# Editing a minibinder against a HicB family antitoxin

The target is a HicB family antitoxin from a toxin-antitoxin system of the Terrabacteria group, possibly just one domain of it. Its binding site spans strands, loops and helices, and mixes acidic side chains with nonpolar patches.

Target sequence: MTEKNLDYYLTLPYPIRVYPEPDGSGYTAEVVDLPGCITCADTMPELWDMIEDAKHGWLELALADGNSIPEPSSPSVNEELSGKLTVRVPRSLHRKLIEQAQREGVSLNQFINASLAETIGLKRAA

The starting minibinder, 77 residues long: NPGSPELTLREFLELLRDVGIDAGEAPEFAEKAYRRLKRIKREMAAKGLPPDDERFARFARPILRRRFRKYERRRAQ

The predicted pose of the binder on its target:
């Protein structure tokens, strides 16, 4: 019998929600499907490390307690993909995003979508 | 006060002691970890999680342990 252990869950593609702290001091992240799996960091690179550590700790505790562990909502689960994403950014970054979108003559939403698409969909040589 | 979202300095120092971290030998780590755990506890309290300080501590101790090991490794490089 193969048991779902810590290593199994650590390989699953849990979606991460990231939002900026109101005072511009950093970012907060949470693992959407793991209630209470929350962390924060001063920079995005640190945040990625911190959220992995939070996920590790959350899963260790859940396994130790024998709790049911939700598996992630993946892009392959079509009925759960709304296209709605919540991100909070520092005030200074929020202002720069607004200014850049205005310079390019697009909505803020259009500018953000284009920037994300470049990063994950078209940035294959990076 | 049905559950303070505030992690006190005393509670934080107890967490460090529980995982074997000496704040005096790693003051930068300790200050940053305290600031971050304070925020995390507030976010959890706002969502009704965890229901008490012991469950928060159980969540926090593994994170502190893993983060401190990474901190020590970076300093050794």
């Amino acid at each position: 019998m193969t048991e779902k252990n810590l290593d199994y869950y650590l390989t699953l593609p849990y979606p991460i929600r990231v939002y900026p702290e109101p005072d511009g001091s950093g970012y907060t992240a949470e693992v959407v499907d793991l209630p209470g799996c929350i962390t924060c960091a001063d920079t995005m690179p640190e945040l990625w490390d911190m959220i992995e550590d939070a996920k590790h700790g959350w899963l260790e505790l859940a396994l130790a307690d024998g709790n049911s562990i939700p598996e992630p909502s993946s892009p392959s689960v079509n009925e759960e993909l709304s296209g709605k994403l919540t991100v909070r950014v520092p005030r200074s970054l929020h202002r720069k995003l607004i200014e850049q979108a205005q310079r390019e003559g697009v909505s803020l939403n259009q500018f953000i979508n284009a920037s994300l698409a470049e990063t994950i969909g078209l940035k294959r040589a990076a | 006060n049905p559950g303070s979202p505030e992690l006190t300095l005393r509670e934080f120092l107890e967490l460090l002691r529980d995982v074997g971290i000496d704040a005096g030998e790693a003051p930068e780590f300790a200050e940053k970890a305290y600031r971050r755990l304070k925020r995390i506890k507030r976010e959890m309290a706002a969502k009704g999680l965890p229901p008490d300080d012991e469950r928060f501590a159980r969540f926090a101790r593994p994170i502190l342990r893993r983060r401190f090991r990474k901190y020590e490794r970076r300093r050794a490089q």

All structures and binding effects here come from computational prediction, not from experiments. Each variant applies the binder edits in its heading to the current lead, the best design so far, and is compared with it.

## Variant 1: methionine in place of Arg39, lysine of Arg58, leucine of Ile63, arginine of Lys70

The binder's Arg39, Arg58 and Lys70 form salt bridges with target Glu21, Asp65 and Asp53 respectively, while Ile63 rests on target Ala54. The variant scores far below the start.

Lys58, Leu63 and Arg70 keep those partners. Met39 loses the salt bridge and a hydrogen bond to target Ser25, making its missing charge a plausible cause.

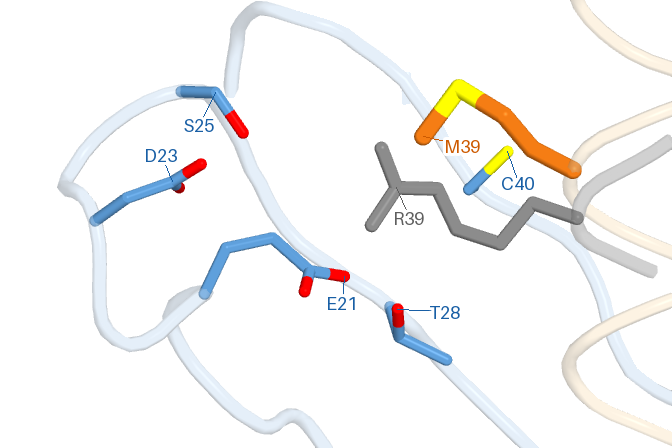
Methionine (orange) in place of Arg39 (gray), with target residues including Glu21, Ser25 and Cys40 in blue. In every panel, a dashed line is a polar contact in that particular model; the text goes by what most predictions agree on, which may be fewer bonds.

## Variant 2: alanine in place of Glu43, glutamine of Leu49, tyrosine of Phe59, glutamine of Arg67

In order, the old residues touch target Ile38, Pro35, Trp58, and both Met50 and Asp53. This combination ranks better and becomes the current lead.

Tyr59 hydrogen-bonds to the backbone of target Ile38, and Gln67 to target Asp49 and Asp53. Ala43 and Gln49 make little contact. The tyrosine hydroxyl may anchor the ring, though no edit is tested alone.

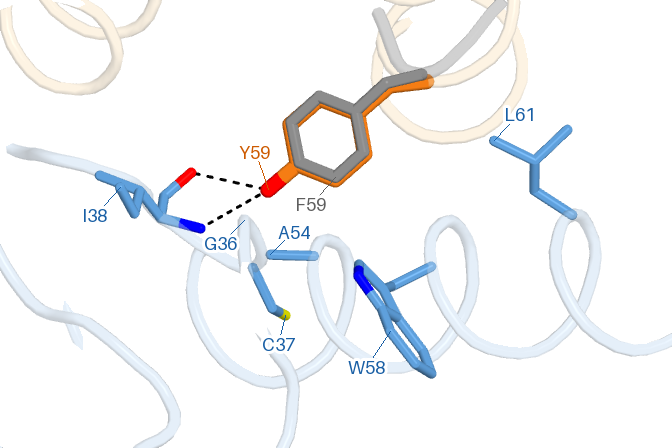
Tyrosine in place of Phe59, near target Cys37, Ile38 and Trp58.

## Variant 3: glutamate in place of Arg55, alanine of Pro62

Arg55 has no lasting target contact, and Pro62 lies against target Gly57. The pair is predicted to improve binding and is carried forward.

Glu55 stays off the target and Ala62 only grazes it, so contacts do not explain the gain. Removing a proline may steady the binder's third helix.

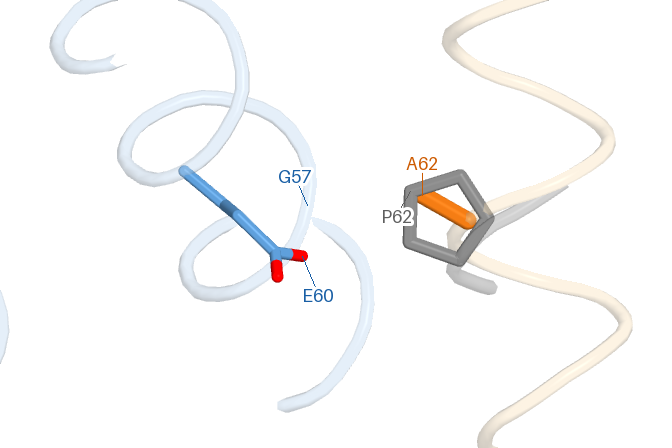
Alanine in place of Pro62, beside target Gly57 and Glu60.

## Variant 4: glutamate in place of Tyr59, leucine of Arg66

Tyr59 bonds to the target backbone, while Arg66 pairs with target Asp53 and hydrogen-bonds to target His56. The variant ranks far worse.

Glu59 hardly reaches the target, and Leu66 keeps only the packing. Lost polar bonds and a charge near nonpolar residues probably both hurt.

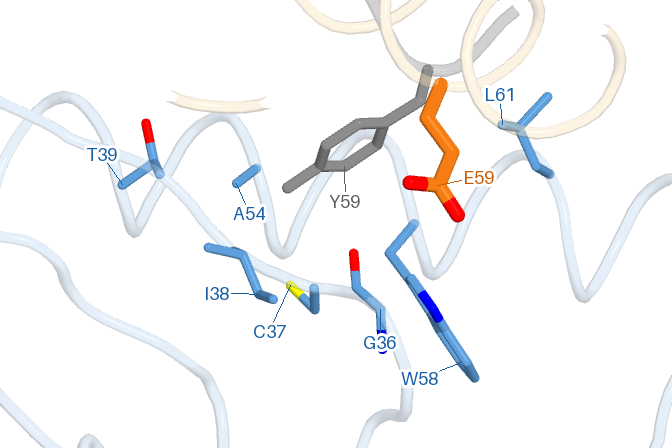
Glutamate in place of Tyr59, with target Ile38, Trp58 and Leu61.

## Variant 5: arginine in place of Lys32, histidine of Arg36, leucine of Ala43, proline of Arg66

On the second helix, Lys32 and Arg36 pair with target Glu46, and Ala43 skims target Thr28 and Ile38. Arg66 holds target Asp53 and His56. The result underperforms in silico.

His36 hydrogen-bonds to target Asp42 and Leu43 packs more closely, but the three salt bridges vanish, which likely outweighs those gains.

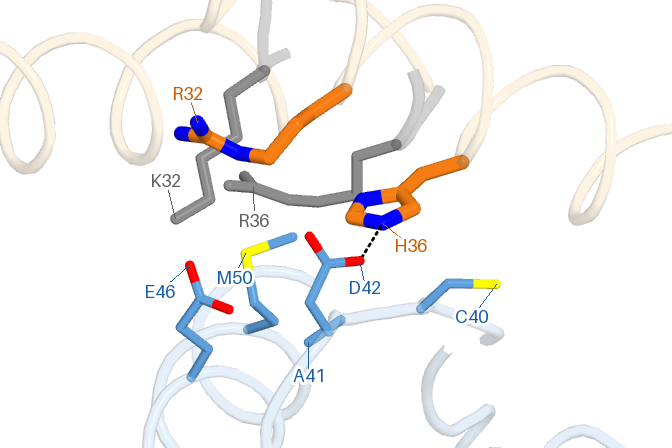
Histidine in place of Arg36 and arginine in place of Lys32, near target Asp42 and Glu46.

## Variant 6: lysine in place of Arg39, serine of Ile40, leucine of both Ala43 and Lys47

Arg39 bridges target Glu21 and Asp42, Ile40 and Ala43 face the target's strands, and Lys47 engages target Tyr19 and Glu30. This set scores below the current lead.

The binder shifts, Lys39 reaches neither acid, and Leu47 has no stable partner. Ser40 hydrogen-bonds to target Thr28, apparently too little compensation.

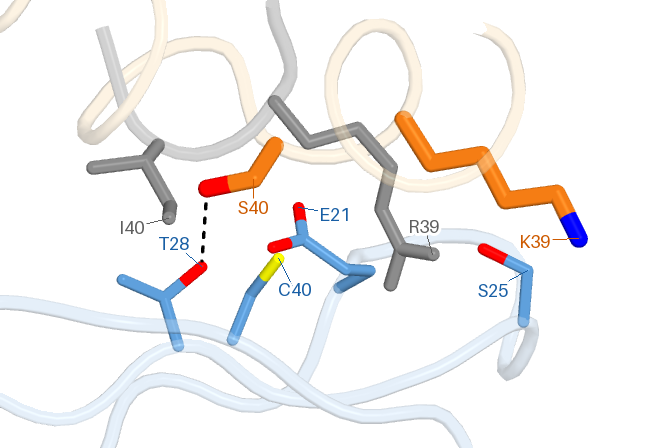
Lysine in place of Arg39 and serine in place of Ile40, with the old binder overlaid on the new pose, near target Ser25, Thr28 and Cys40.

## Variant 7: glutamine in place of Arg36, glutamate of Gln49

Arg36 contacts target Cys40, Glu46 and Met50, and Gln49, in a loop, bonds to the backbone of target Gly36. The variant ranks about level, so the current lead stays.

Gln36 keeps only target Met50, and Glu49 brushes target Pro35. The Arg36 salt bridge seems dispensable.

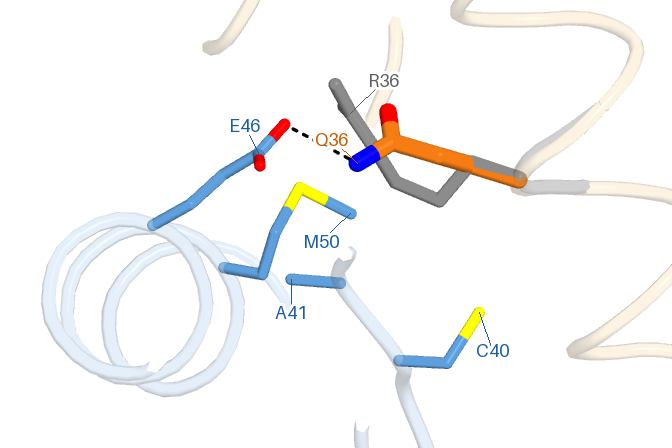
Glutamine in place of Arg36, with target Cys40, Glu46 and Met50.

## Variant 8: tyrosine in place of Arg58, threonine of Arg66

These arginines pair with target Asp65 and Asp53 respectively. Replacing them is predicted to impair binding severely.

Tyr58 hydrogen-bonds to target Asp65 and Asn67, while Thr66 merely leans on target Asp53. Binder Tyr59 also loses its bond to the target backbone. Neutral side chains seem poor substitutes along this acidic helix.

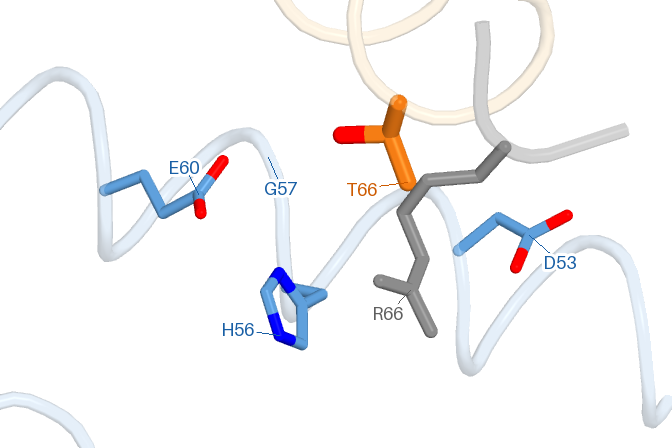
Threonine in place of Arg66, facing target Asp53 and His56.

## Variant 9: valine in place of Met44, histidine of Arg66

Met44 sits against target Ile38, and Arg66 spans target Asp53 and His56. The pair ranks worse.

Val44 preserves its contact, whereas His66 offers target Asp53 a hydrogen bond instead of a salt bridge. Histidine is mostly uncharged, which may explain the drop.

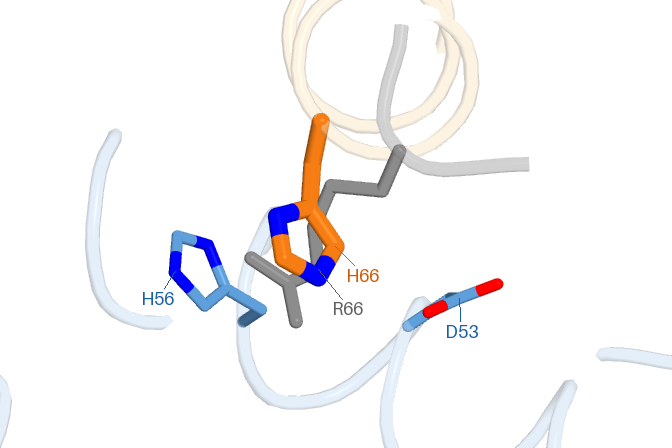
Histidine in place of Arg66, beside target Asp53 and His56.

## Variant 10: glutamine in place of both Arg36 and Arg39, arginine of Lys47, isoleucine of Lys70

All four old residues form salt bridges, Lys70 with target Asp49 and Asp53. In silico, the variant underperforms by a wide margin.

The replacements offer packing at most, even Arg47. Losing so much charge pairing at once is the likely cost.

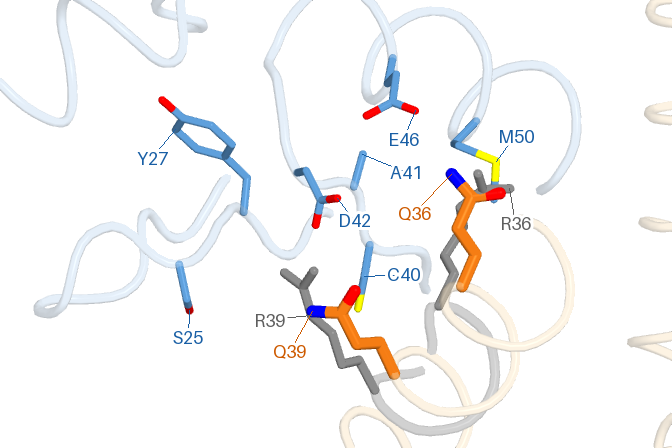
Glutamine in place of both Arg39 and Arg36, near target Cys40, Asp42 and Met50.

## Variant 11: lysine in place of Arg39, alanine of Lys47, tryptophan of Tyr59, arginine of Gln67

Arg39, Lys47 and Gln67 all meet target acids, and Tyr59 bonds to target Ile38. Together the edits score below the current lead.

Arg67 gains salt bridges, but Lys39 misses target Asp42, Ala47 makes scant contact, and Trp59 rests on target Ala54 without the backbone bond. Placement of polar groups may matter as much as charge.

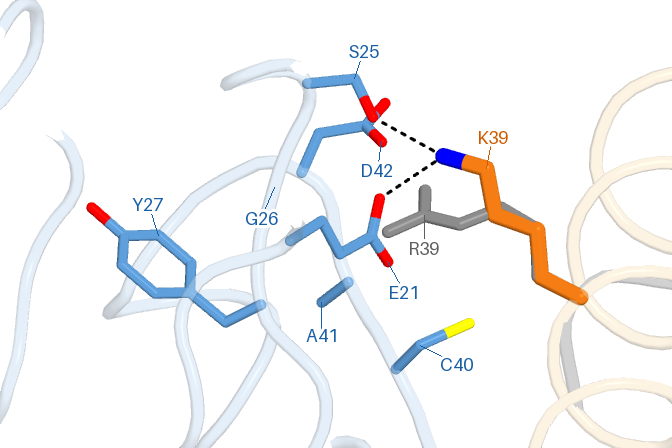
Lysine in place of Arg39, with target Glu21, Ser25 and Asp42.

## Variant 12: leucine in place of Arg36, glutamate of Gln67

Arg36 pairs with target Glu46, and Gln67 hydrogen-bonds to target Asp53. The edits are predicted to impair binding.

Leu36 retains packing without the salt bridge, and Glu67 puts a negative charge beside target Asp53. Since variant 7 tolerates losing Arg36, repulsion is the likelier cause.

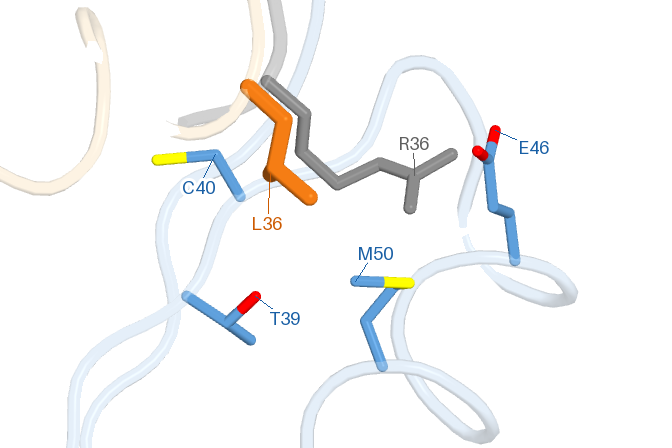
Leucine in place of Arg36, near target Cys40, Glu46 and Met50.

## Variant 13: lysine in place of Met44, valine of Arg58, phenylalanine of Ile63, alanine of Gln67

The old residues lie against target Ile38, Leu61, Ala54 and Met50 respectively, with Arg58 and Gln67 also engaging acids. This variant ranks far worse.

The binder cannot be placed reliably, so its contacts are unknown. Crowding by Phe63 and lost polar bonds are only possibilities.

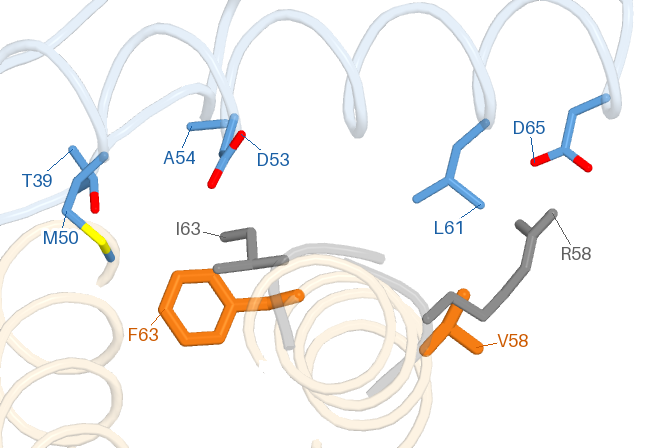
Phenylalanine in place of Ile63 and valine in place of Arg58, with target Ala54, Leu61 and Asp65.

## Variant 14: phenylalanine in place of Arg36, asparagine of Arg66

Arg36 reaches target Glu46, and Arg66 target Asp53 and His56. The design scores far below the current lead.

Phe36 touches only target Cys40, and Asn66 just hydrogen-bonds to target Asp53. Losing Arg66 again looks costly, though phenylalanine may contribute.

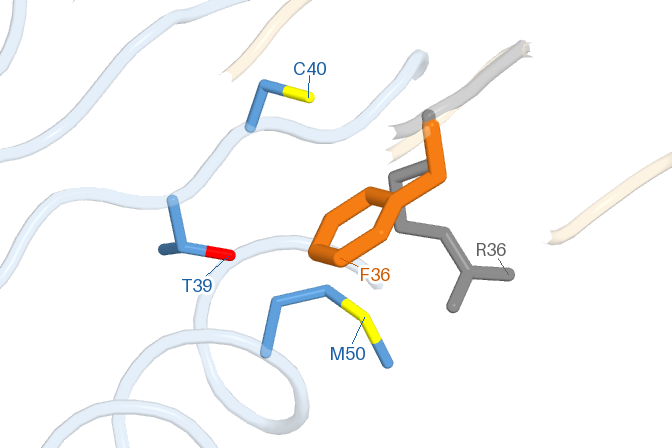
Phenylalanine in place of Arg36, with the old binder overlaid on the new pose, near target Thr39, Cys40 and Met50.

## Variant 15: serine in place of both Ala33 and Asp52, leucine of Lys47, alanine of Arg69

Only Lys47 has steady partners, target Tyr19 and Glu30. The variant outperforms the current lead in silico and replaces it.

Leu47 nestles against target Tyr19 and Ile38, and binder Gln49 now hydrogen-bonds to target Glu30. The other new residues stay off the interface. Nonpolar packing may help, but Leu47 finds no such seat in variant 6, so its neighbours probably matter.

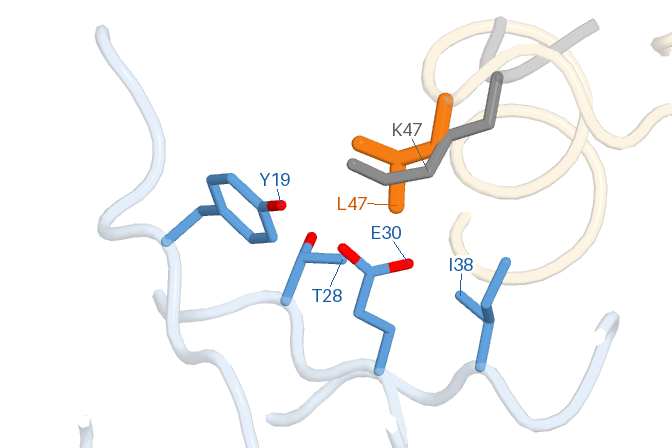
Leucine in place of Lys47, with target Tyr19, Glu30 and Ile38.

## Variant 16: valine in place of Ile40, glutamate of both Arg58 and Lys70, proline of Arg66

Ile40 covers target Thr39 and Cys40, while the three basic residues pair with target aspartates. The combination ranks worse.

Val40 still packs, but Glu58 sits near target Asp65, and Pro66 and Glu70 lose contact. Repulsion and missing salt bridges are the probable causes.

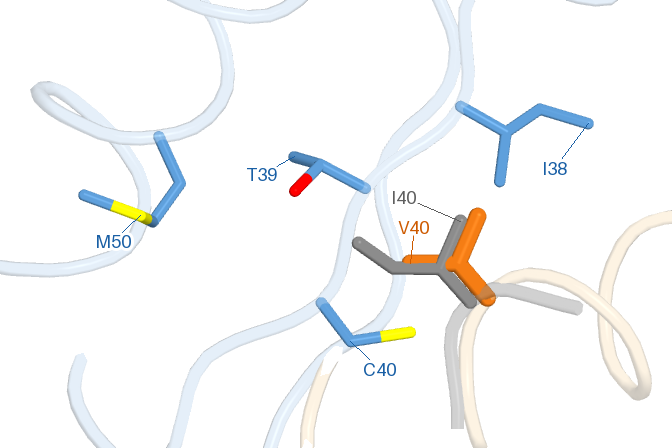
Valine in place of Ile40, beside target Ile38, Thr39 and Cys40.

## The final design

The best design is variant 15, which also carries the edits of variants 2 and 3. It ranks far better than the start, with a confidently predicted interface.

Final sequence: NPGSPELTLREFLELLRDVGIDAGEAPEFAEKSYRRLKRIKRAMAALGQPPSDEEFARYARAILRRQFAKYERRRAQ

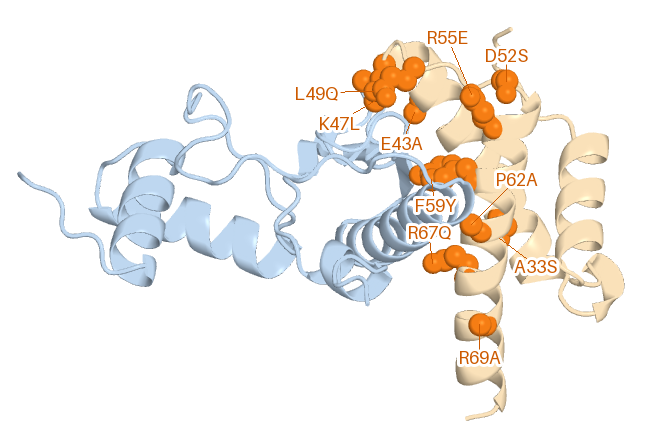
The final complex, with the target pale blue, the binder pale orange and side chains changed from the start as orange spheres.

## What this target wants

The predictions favor positive side chains facing the target's acids: binder Arg39 at target Glu21 and Asp42, Arg58 at target Asp65, Arg66 at target Asp53, and Lys70 at target Asp49 and Asp53. Every variant replacing one of these ranks worse, although always with other edits present. Arg36 appears more negotiable.

They also favor nonpolar binder residues at 40, 44 and 47 over the target's strands, and Ile63 against target Ala54. Tyr59, Gln49 and Gln67 supply the binder's hydrogen bonds, and alanine seems to suit helical position 62.

The predictions argue against acids at binder positions 58, 59, 67 and 70, shorter or neutral replacements for Arg66, and assuming that lysine can do the work of Arg39.